Target, a DUF3060 domain-containing protein from Deinococcus (possibly a single domain of it): MPTSHTSPLAAALVAVLALHGVTAAQSATMTVPGLGQVLAGNATRQTLDCQGGAMTVNGNDNRVTLKGRCLRVSVNGNGNTVTAGTVGQIIVHGRGNAVRWHRAISGTRPAATLTGSGNTTPHY

Starting binder, a 116-residue nanobody (VHH): QVQLVESGGGLVQPGGRLRLSCAASGFTSGILGMQWYRQSPGTERELVAAINLDTGITDYGDSVKGRFTISRDNAKTTVYLEMNSLKPEDTATYYCSAWEGFRQYWGRGTQVTVSS

Predicted complex (target, then binder):
Amino acid sequence: MPTSHTSPLAAALVAVLALHGVTAAQSATMTVPGLGQVLAGNATRQTLDCQGGAMTVNGNDNRVTLKGRCLRVSVNGNGNTVTAGTVGQIIVHGRGNAVRWHRAISGTRPAATLTGSGNTTPHY
Amino acid sequence: QVQLVESGGGLVQPGGRLRLSCAASGFTSGILGMQWYRQSPGTERELVAAINLDTGITDYGDSVKGRFTISRDNAKTTVYLEMNSLKPEDTATYYCSAWEGFRQYWGRGTQVTVSS
């Protein structure tokens, strides 16, 4: 039983079944010690609370709404759209990602690092 | 096959220093980050340090803050733990851990013994 090296939360989330008659979009959300919260998924629609910490979105074509203050929002993959209220830092790697933000934790805009192509950080 | 290989453990006197390395291989997608944990007999495994491999942002356990430094190589497949001002309380098996997607992987560990 290889249970000692598998997170119970990650295993439970992965076991979300395609009982709805179509291959459901699968995702896992977890808090990683020292690294913050992580959403790993494809083509999902999620609302998550940053709770003053870091949020990482890994995968493609996800649509994520972030509540609360987000110290850091990281996006890795393609075609993701993240909408956040208050953000400190934005980091994006990949193609065609958008991180929409409303307020900066400090200064007039979040510190942003965008790598790849077609990535944007629209202010709304 | 995902593999994490730790090296650099050993016996050192109090006040000494060691550098641990963890080489990662066999991942099919990007690694979110890597961590060092440690465990002494009779205790729970505790986080020592973590680094986000894309941003370089680090975090540390309270007991090692200011003494230990986690870093990464340019290829972002190896992380290091520079351990300074070592104390007998730092004696433990040190484990490298990595996250790919939502899975956590572990190395076999390397022993660090701080003793006169």
């Amino acid at each position: 039983m290889p249970t000692s090296h598998t997170s119970p939360l990650a295993a439970a989330l992965v076991a979300v079944l395609a009982l709805h008659g179509v291959t459901a979009a699968q995702s896992a959300t977890m808090t990683v010690p020292g690294l913050g919260q992580v959403l790993a998924g494809n083509a999902t629609r999620q609302t998550l609370d940053c709770q003053g910490g870091a949020m990482t979105v890994n995968g493609n074509d996800n649509r994520v709404t972030l509540k609360g203050r987000c110290l850091r929002v990281s996006v890795n993959g393609n075609g993701n759209t993240v909408t956040a209220g208050t953000v400190g830092q934005i980091i994006v790697h990949g193609r065609g990602n958008a991180v929409r933000w409303h307020r900066a934790i400090s200064g007039t805009r979040p510190a942003a690092t965008l790598t790849g192509s077609g990535n944007t950080t629209p202010h709304y | 096959q995902v593999q994490l290989v730790e090296s650099g453990g050993g016996l050192v006197q109090p006040g000494g220093r060691l550098r641990l390395s963890c080489a990662a291989s066999g991942f099919t997608s990007g690694i979110l980050g890597m961590q060092w944990y440690r465990q002494s007999p009779g205790t729970e495994r505790e986080l020592v340090a973590a680094i986000n491999l894309d941003t370089g942002i680090t975090d540390y356990g309270d007991s090692v803050k200011g003494r230990f430094t986690i870093s990464r190589d340019n290829a972002k497949t190896t992380v290091y733990l520079e351990m300074n001002s070592l104390k007998p309380e730092d004696t433990a098996t040190y484990y490298c851990s990595a996250w790919e997607g939502f899975r956590q992987y572990w190395g076999r560990g390397t022993q660090v013994t701080v003793s006169s």

The site lies mostly on the target's β-strands. It comprises a largely nonpolar patch (A28, M30, V32, L35, V38 and A40), a loop at P33 and G34, and a more polar region that includes R72, N76 and H93 alongside I91. All structures and effects on binding described here are computed, and none has been tested by experiment. Residues are numbered sequentially along each chain, without an antibody numbering scheme.

In the starting binder, L32 of CDR1 rests on target L35, V38 and T56. In CDR3, W99 covers target M30 and V32, while F102 covers A28, M30 and A40. Binder Q35, L47, A50 and D59 gather around the target loop, with Q35 hydrogen-bonded to the backbone of P33. In CDR2, T55 and I57 meet target I91 and R72, respectively. Each design is made from the running best, and its edits carry forward only if it ranks better.

A50E is predicted to bind more weakly than the starting design. The binder's alanine sits against target G34 and L35, and the glutamate variant cannot be placed reliably. A longer, charged side chain probably finds neither room nor a compensating charge there.

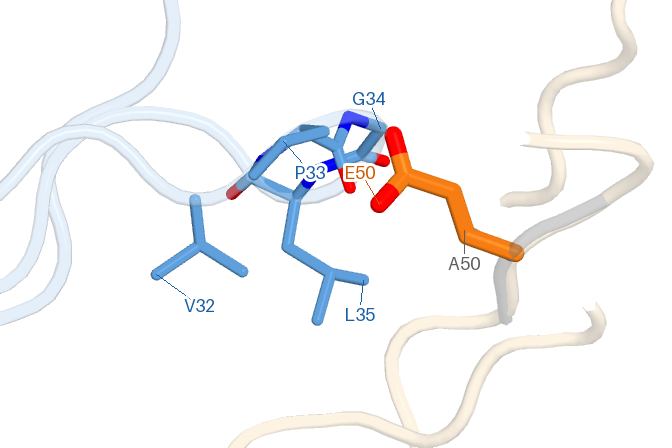
A50E laid onto the earlier design's pose, with the old side chain in gray, the new one in orange, and target V32, P33, G34 and L35 in blue. Each close-up shows one of several predicted models, with close polar atoms joined by dashes; only those that persist from model to model count as bonds in the text.

I51G+D59K ranks worse than the starting design. Of these CDR2 residues, I51 only grazes target L35, while D59 lies against G34. The variant's binding geometry is uncertain. Glycine may remove support within the nanobody and lysine reverses a charge, but their effects cannot be separated.

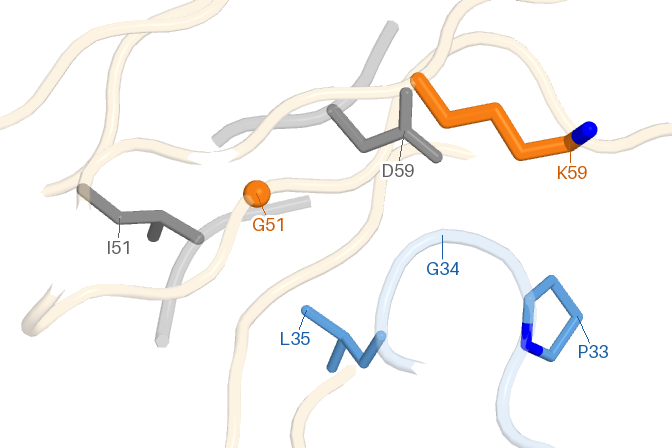
I51G+D59K, shown with target P33, G34 and L35.

L32Y+G33I is computed to be unfavorable. Binder L32 originally contacts the nonpolar patch, and its CDR1 neighbor G33 just reaches target L35. No dependable pose emerges with both enlarged, so crowding is a plausible but unconfirmed explanation.

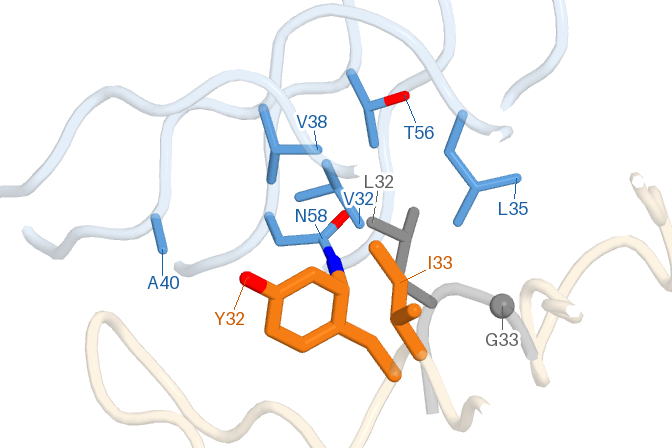
L32Y+G33I, shown with target V32, L35, V38 and T56.

A50F scores below the starting design. Alanine's fit against target G34 and L35 gives way to a complex that cannot be modeled with confidence. Since an aromatic and an acidic replacement both fare poorly, size is the likely constraint at binder position 50.

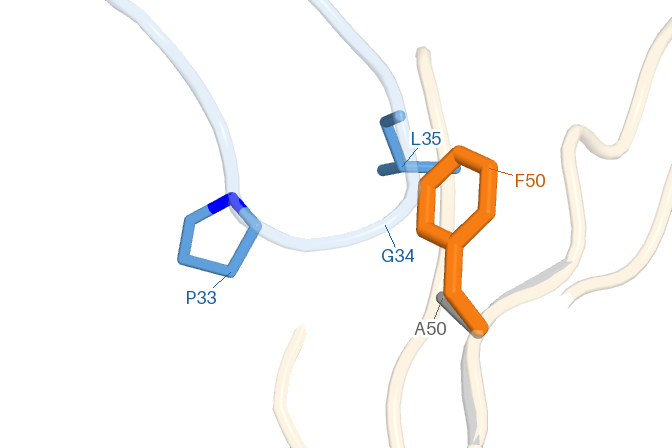
A50F laid onto the earlier design's pose, beside target P33, G34 and L35.

D54F leaves the ranking about the same and is not kept. This CDR2 aspartate lies at the fringe of the interface, in marginal contact with target N76 and H93. The variant has no well-defined pose to show whether the ring finds a partner.

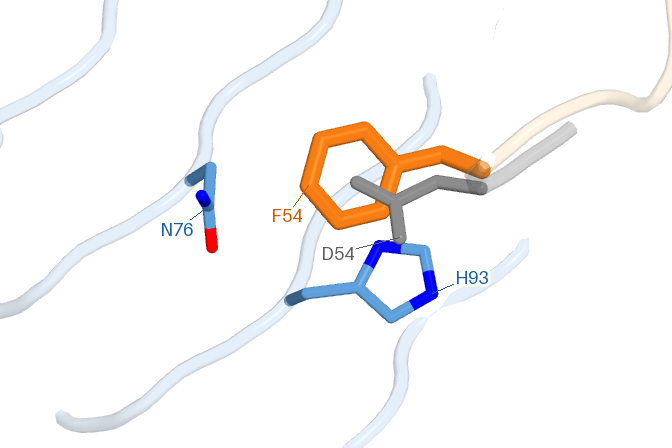
D54F, shown with target N76 and H93.

For L32K+F102Y, predicted binding is weaker than at the start. Both original binder residues cover the nonpolar patch, and their replacements cannot be positioned reliably. Burying a charge or a hydroxyl there could be costly, although either edit might be responsible.

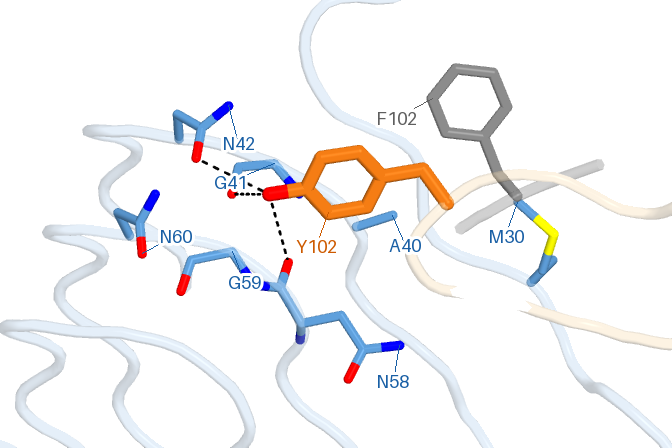
F102Y, shown with target M30, A40, N42 and N58.

T55V ranks better than the starting design and becomes the running best. Threonine contacts target I91, whereas the similarly shaped valine, with a methyl in place of the hydroxyl, contacts both I91 and R72. The pose also shifts, bringing binder F102 against target V38. The gain may therefore reflect the repositioning as much as the local chemistry.

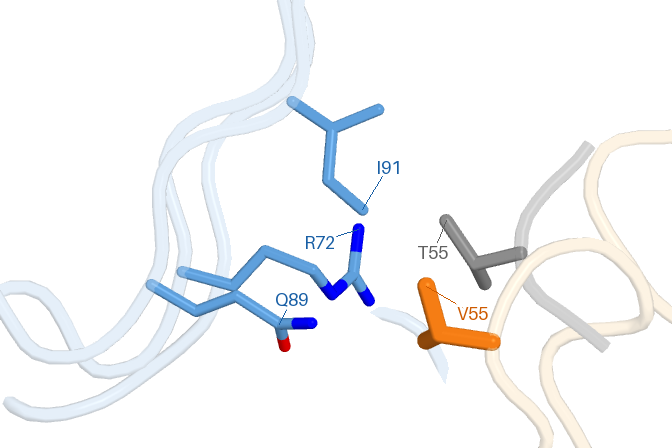
T55V, shown with target R72, Q89 and I91.

L32W+F102V is predicted to bind more tightly than the running best, and both edits are retained. Tryptophan meets target V32, L35 and V38, as leucine does in the shifted pose. Valine preserves phenylalanine's contacts with target A28, M30, V38 and A40, and binder Q35 gains a contact with target L35. More bulk in CDR1 with less in CDR3 may fit the patch more closely, but neither edit can be credited alone.

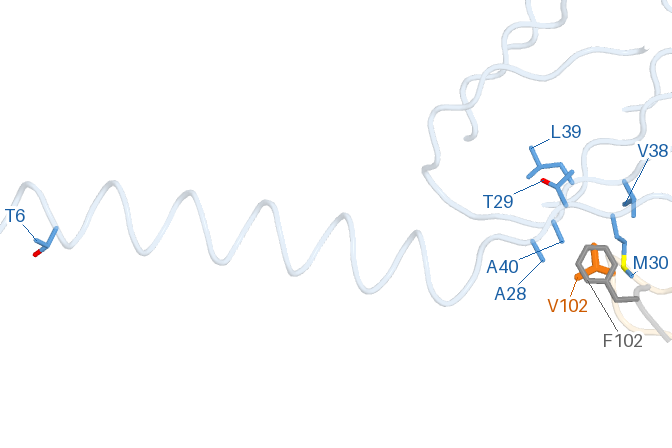
F102V, shown with target A28, M30, V38 and A40.

D54N+D59T is computed to be favorable and carries forward. Binder N54 only brushes target N76 at this stage. T59 keeps the aspartate's contact with target G34 and adds a hydrogen bond to its backbone. That bond is a plausible contributor, though the pair also removes two negative charges, which could make the binder's surface easier to bury.

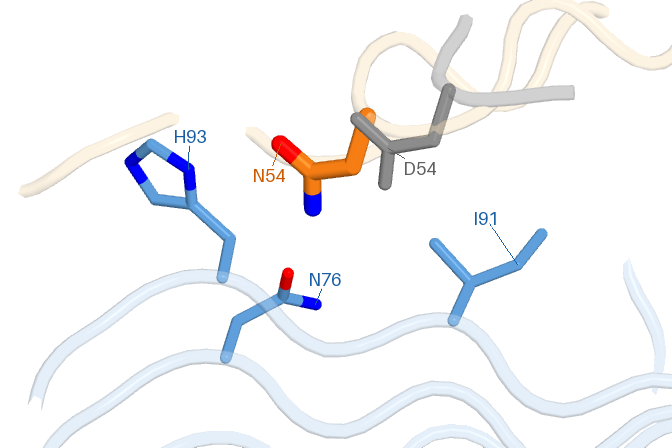
D54N, shown with target N76, I91 and H93.

I51L+V102Q scores below the running best. Binder position 51 remains in only faint contact with target L35. Q102 hydrogen-bonds to the backbone of target A28 and V38 in place of valine's packing on those residues, while still touching M30 and A40. The new bonds may not repay the cost of stripping water from an amide, or the leucine may disturb CDR2.

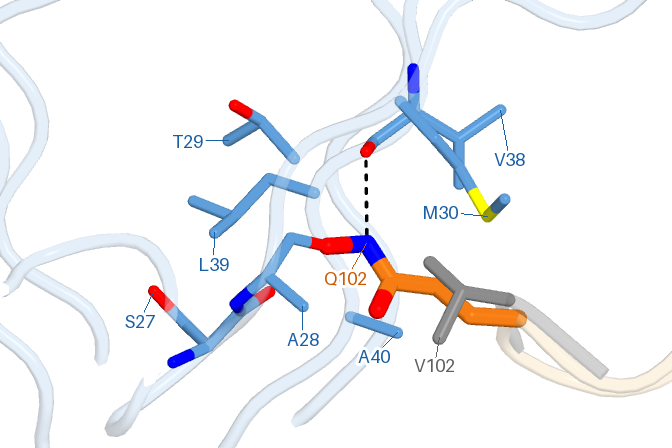
V102Q, shown with target A28, M30, V38 and A40.

V55T scores above the running best, so the original threonine is restored. By now binder V55 contacts only target I91, and threonine reaches both R72 and I91. In both comparisons at this position, the preferred residue is the one that also touches R72. This suggests that the choice depends on the surrounding residues and pose, with no fixed preference for methyl or hydroxyl.

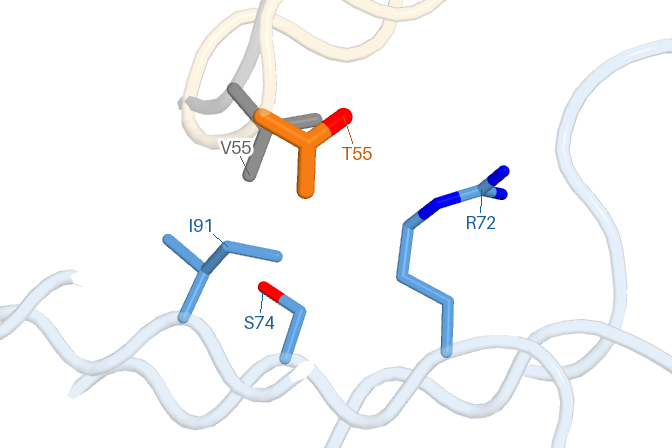
V55T, shown with target R72, S74 and I91.

I57M ranks about level with the running best and is not adopted. Both binder side chains lie against target R72, and the more flexible methionine finds no additional partner.

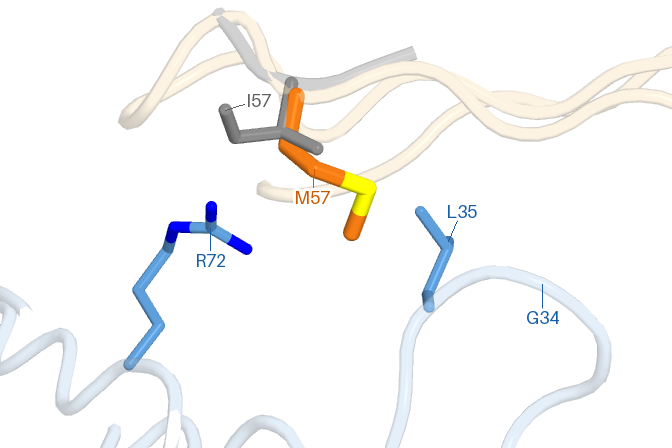
I57M, shown with target G34, L35 and R72.

G33N is predicted to bind far more weakly than the running best. The binder's glycine hardly contacts target L35, yet replacing it leaves no trustworthy pose. Together with the earlier design containing G33I, this suggests that CDR1 needs either the clearance or the backbone freedom that glycine provides.

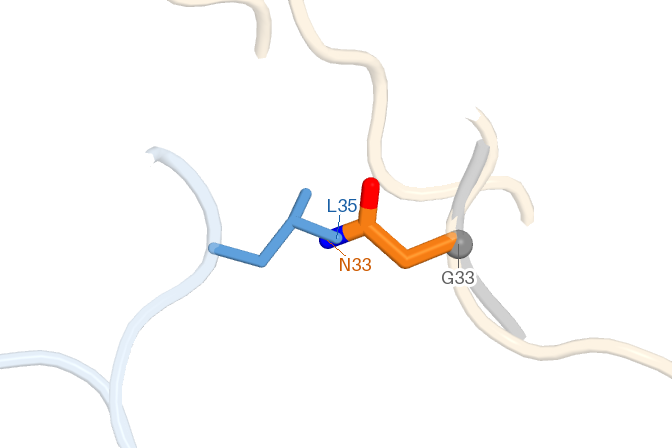
G33N laid onto the earlier design's pose, beside target L35.

With I57W, predicted binding is tighter, and the design becomes the running best. Where isoleucine touches only target R72, tryptophan spreads across R72, S74, Q89 and I91 and hydrogen-bonds to Q89. Its broad ring and polar NH appear well matched to this mixed surface. Some contacts are lost elsewhere: binder W32 with target N58, binder Q35 with target L35, and binder T55 with target R72. The new interactions apparently outweigh them.

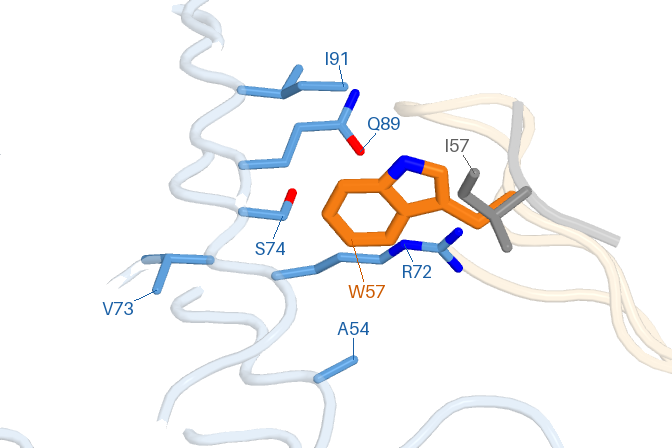
I57W, shown with target R72, S74, Q89 and I91.

N54G ranks worse than the running best, in which binder N54 now packs against target N76 and hydrogen-bonds to it. Glycine loses both interactions and only skims target I91 and H93. Binder W57 also comes away from target S74, Q89 and I91, although binder W32 and Q35 recover their contacts with target N58 and L35. The asparagine may thus help hold CDR2 where the tryptophan can lie against the strands.

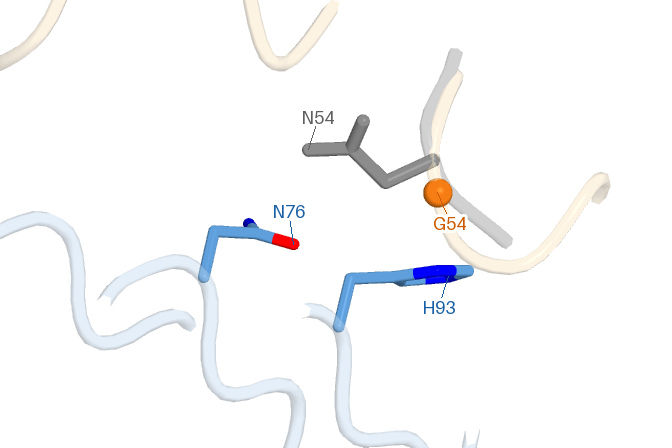
N54G, shown with target N76 and H93.

W32F+T59D is computed to be strongly unfavorable. The smaller ring keeps target L35 and V38 but gives up V32 and T56. Aspartate still touches target G34 but lacks the backbone hydrogen bond, and binder V102 loses a contact with target T29. Reduced coverage of the patch and a looser hold on the loop could both contribute, in unknown proportions.

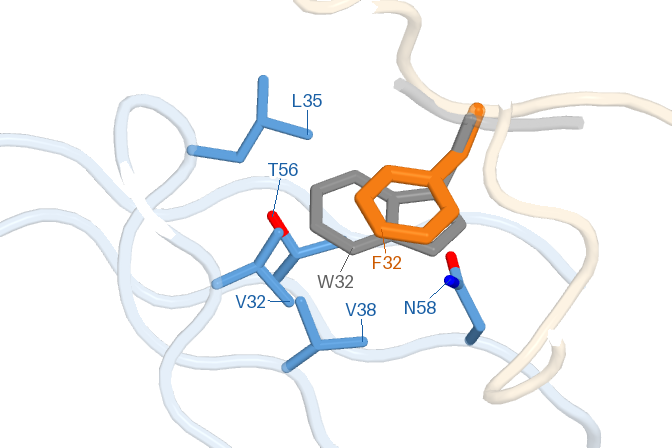
W32F, shown with target V32, L35, V38 and T56.

The best design overall carries L32W+D54N+I57W+D59T+F102V. It ranks far better than the starting design, and its interface is predicted with confidence.

Final binder: QVQLVESGGGLVQPGGRLRLSCAASGFTSGIWGMQWYRQSPGTERELVAAINLNTGWTTYGDSVKGRFTISRDNAKTTVYLEMNSLKPEDTATYYCSAWEGVRQYWGRGTQVTVSS

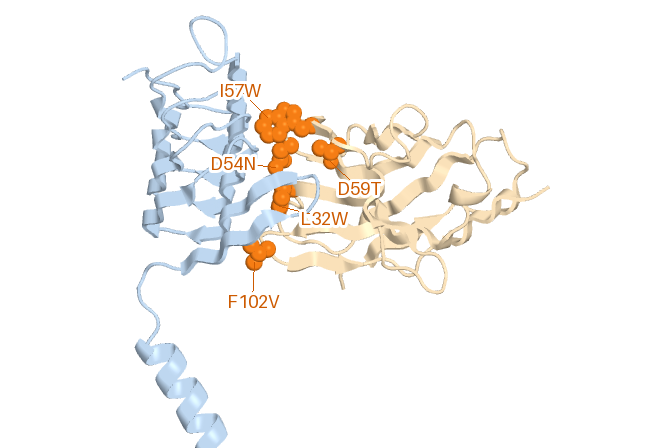
The whole final complex, with the target in pale blue, the binder in pale orange, and side chains that differ from the start as orange spheres.

The predictions favor a binder that covers this target's nonpolar patch with hydrophobic side chains. In the best design, W32 lies over target V32, L35, V38 and T56, W99 over M30 and V32, and the compact V102 over A28, T29 and M30. At the target's P33 and G34, the models favor uncharged residues that hydrogen-bond to the backbone, here binder Q35 and T59, supported by L47 and a small A50. Binder Q35, L47 and W99 are never varied, so their roles rest on modeled contacts alone.

On the more polar strands, the clearest support from single edits is for binder W57, a large aromatic that also bonds to target Q89, and binder N54, an amide that pairs with target N76. Binder position 55 accepts a small branched residue against target I91, with threonine preferred in the later context. The predictions argue against replacing binder G33, placing a large side chain at 50, or removing the one at 54. With less certainty, because the evidence comes from paired edits, they also disfavor a charge at binder position 32 or 59 and a polar side chain at 102.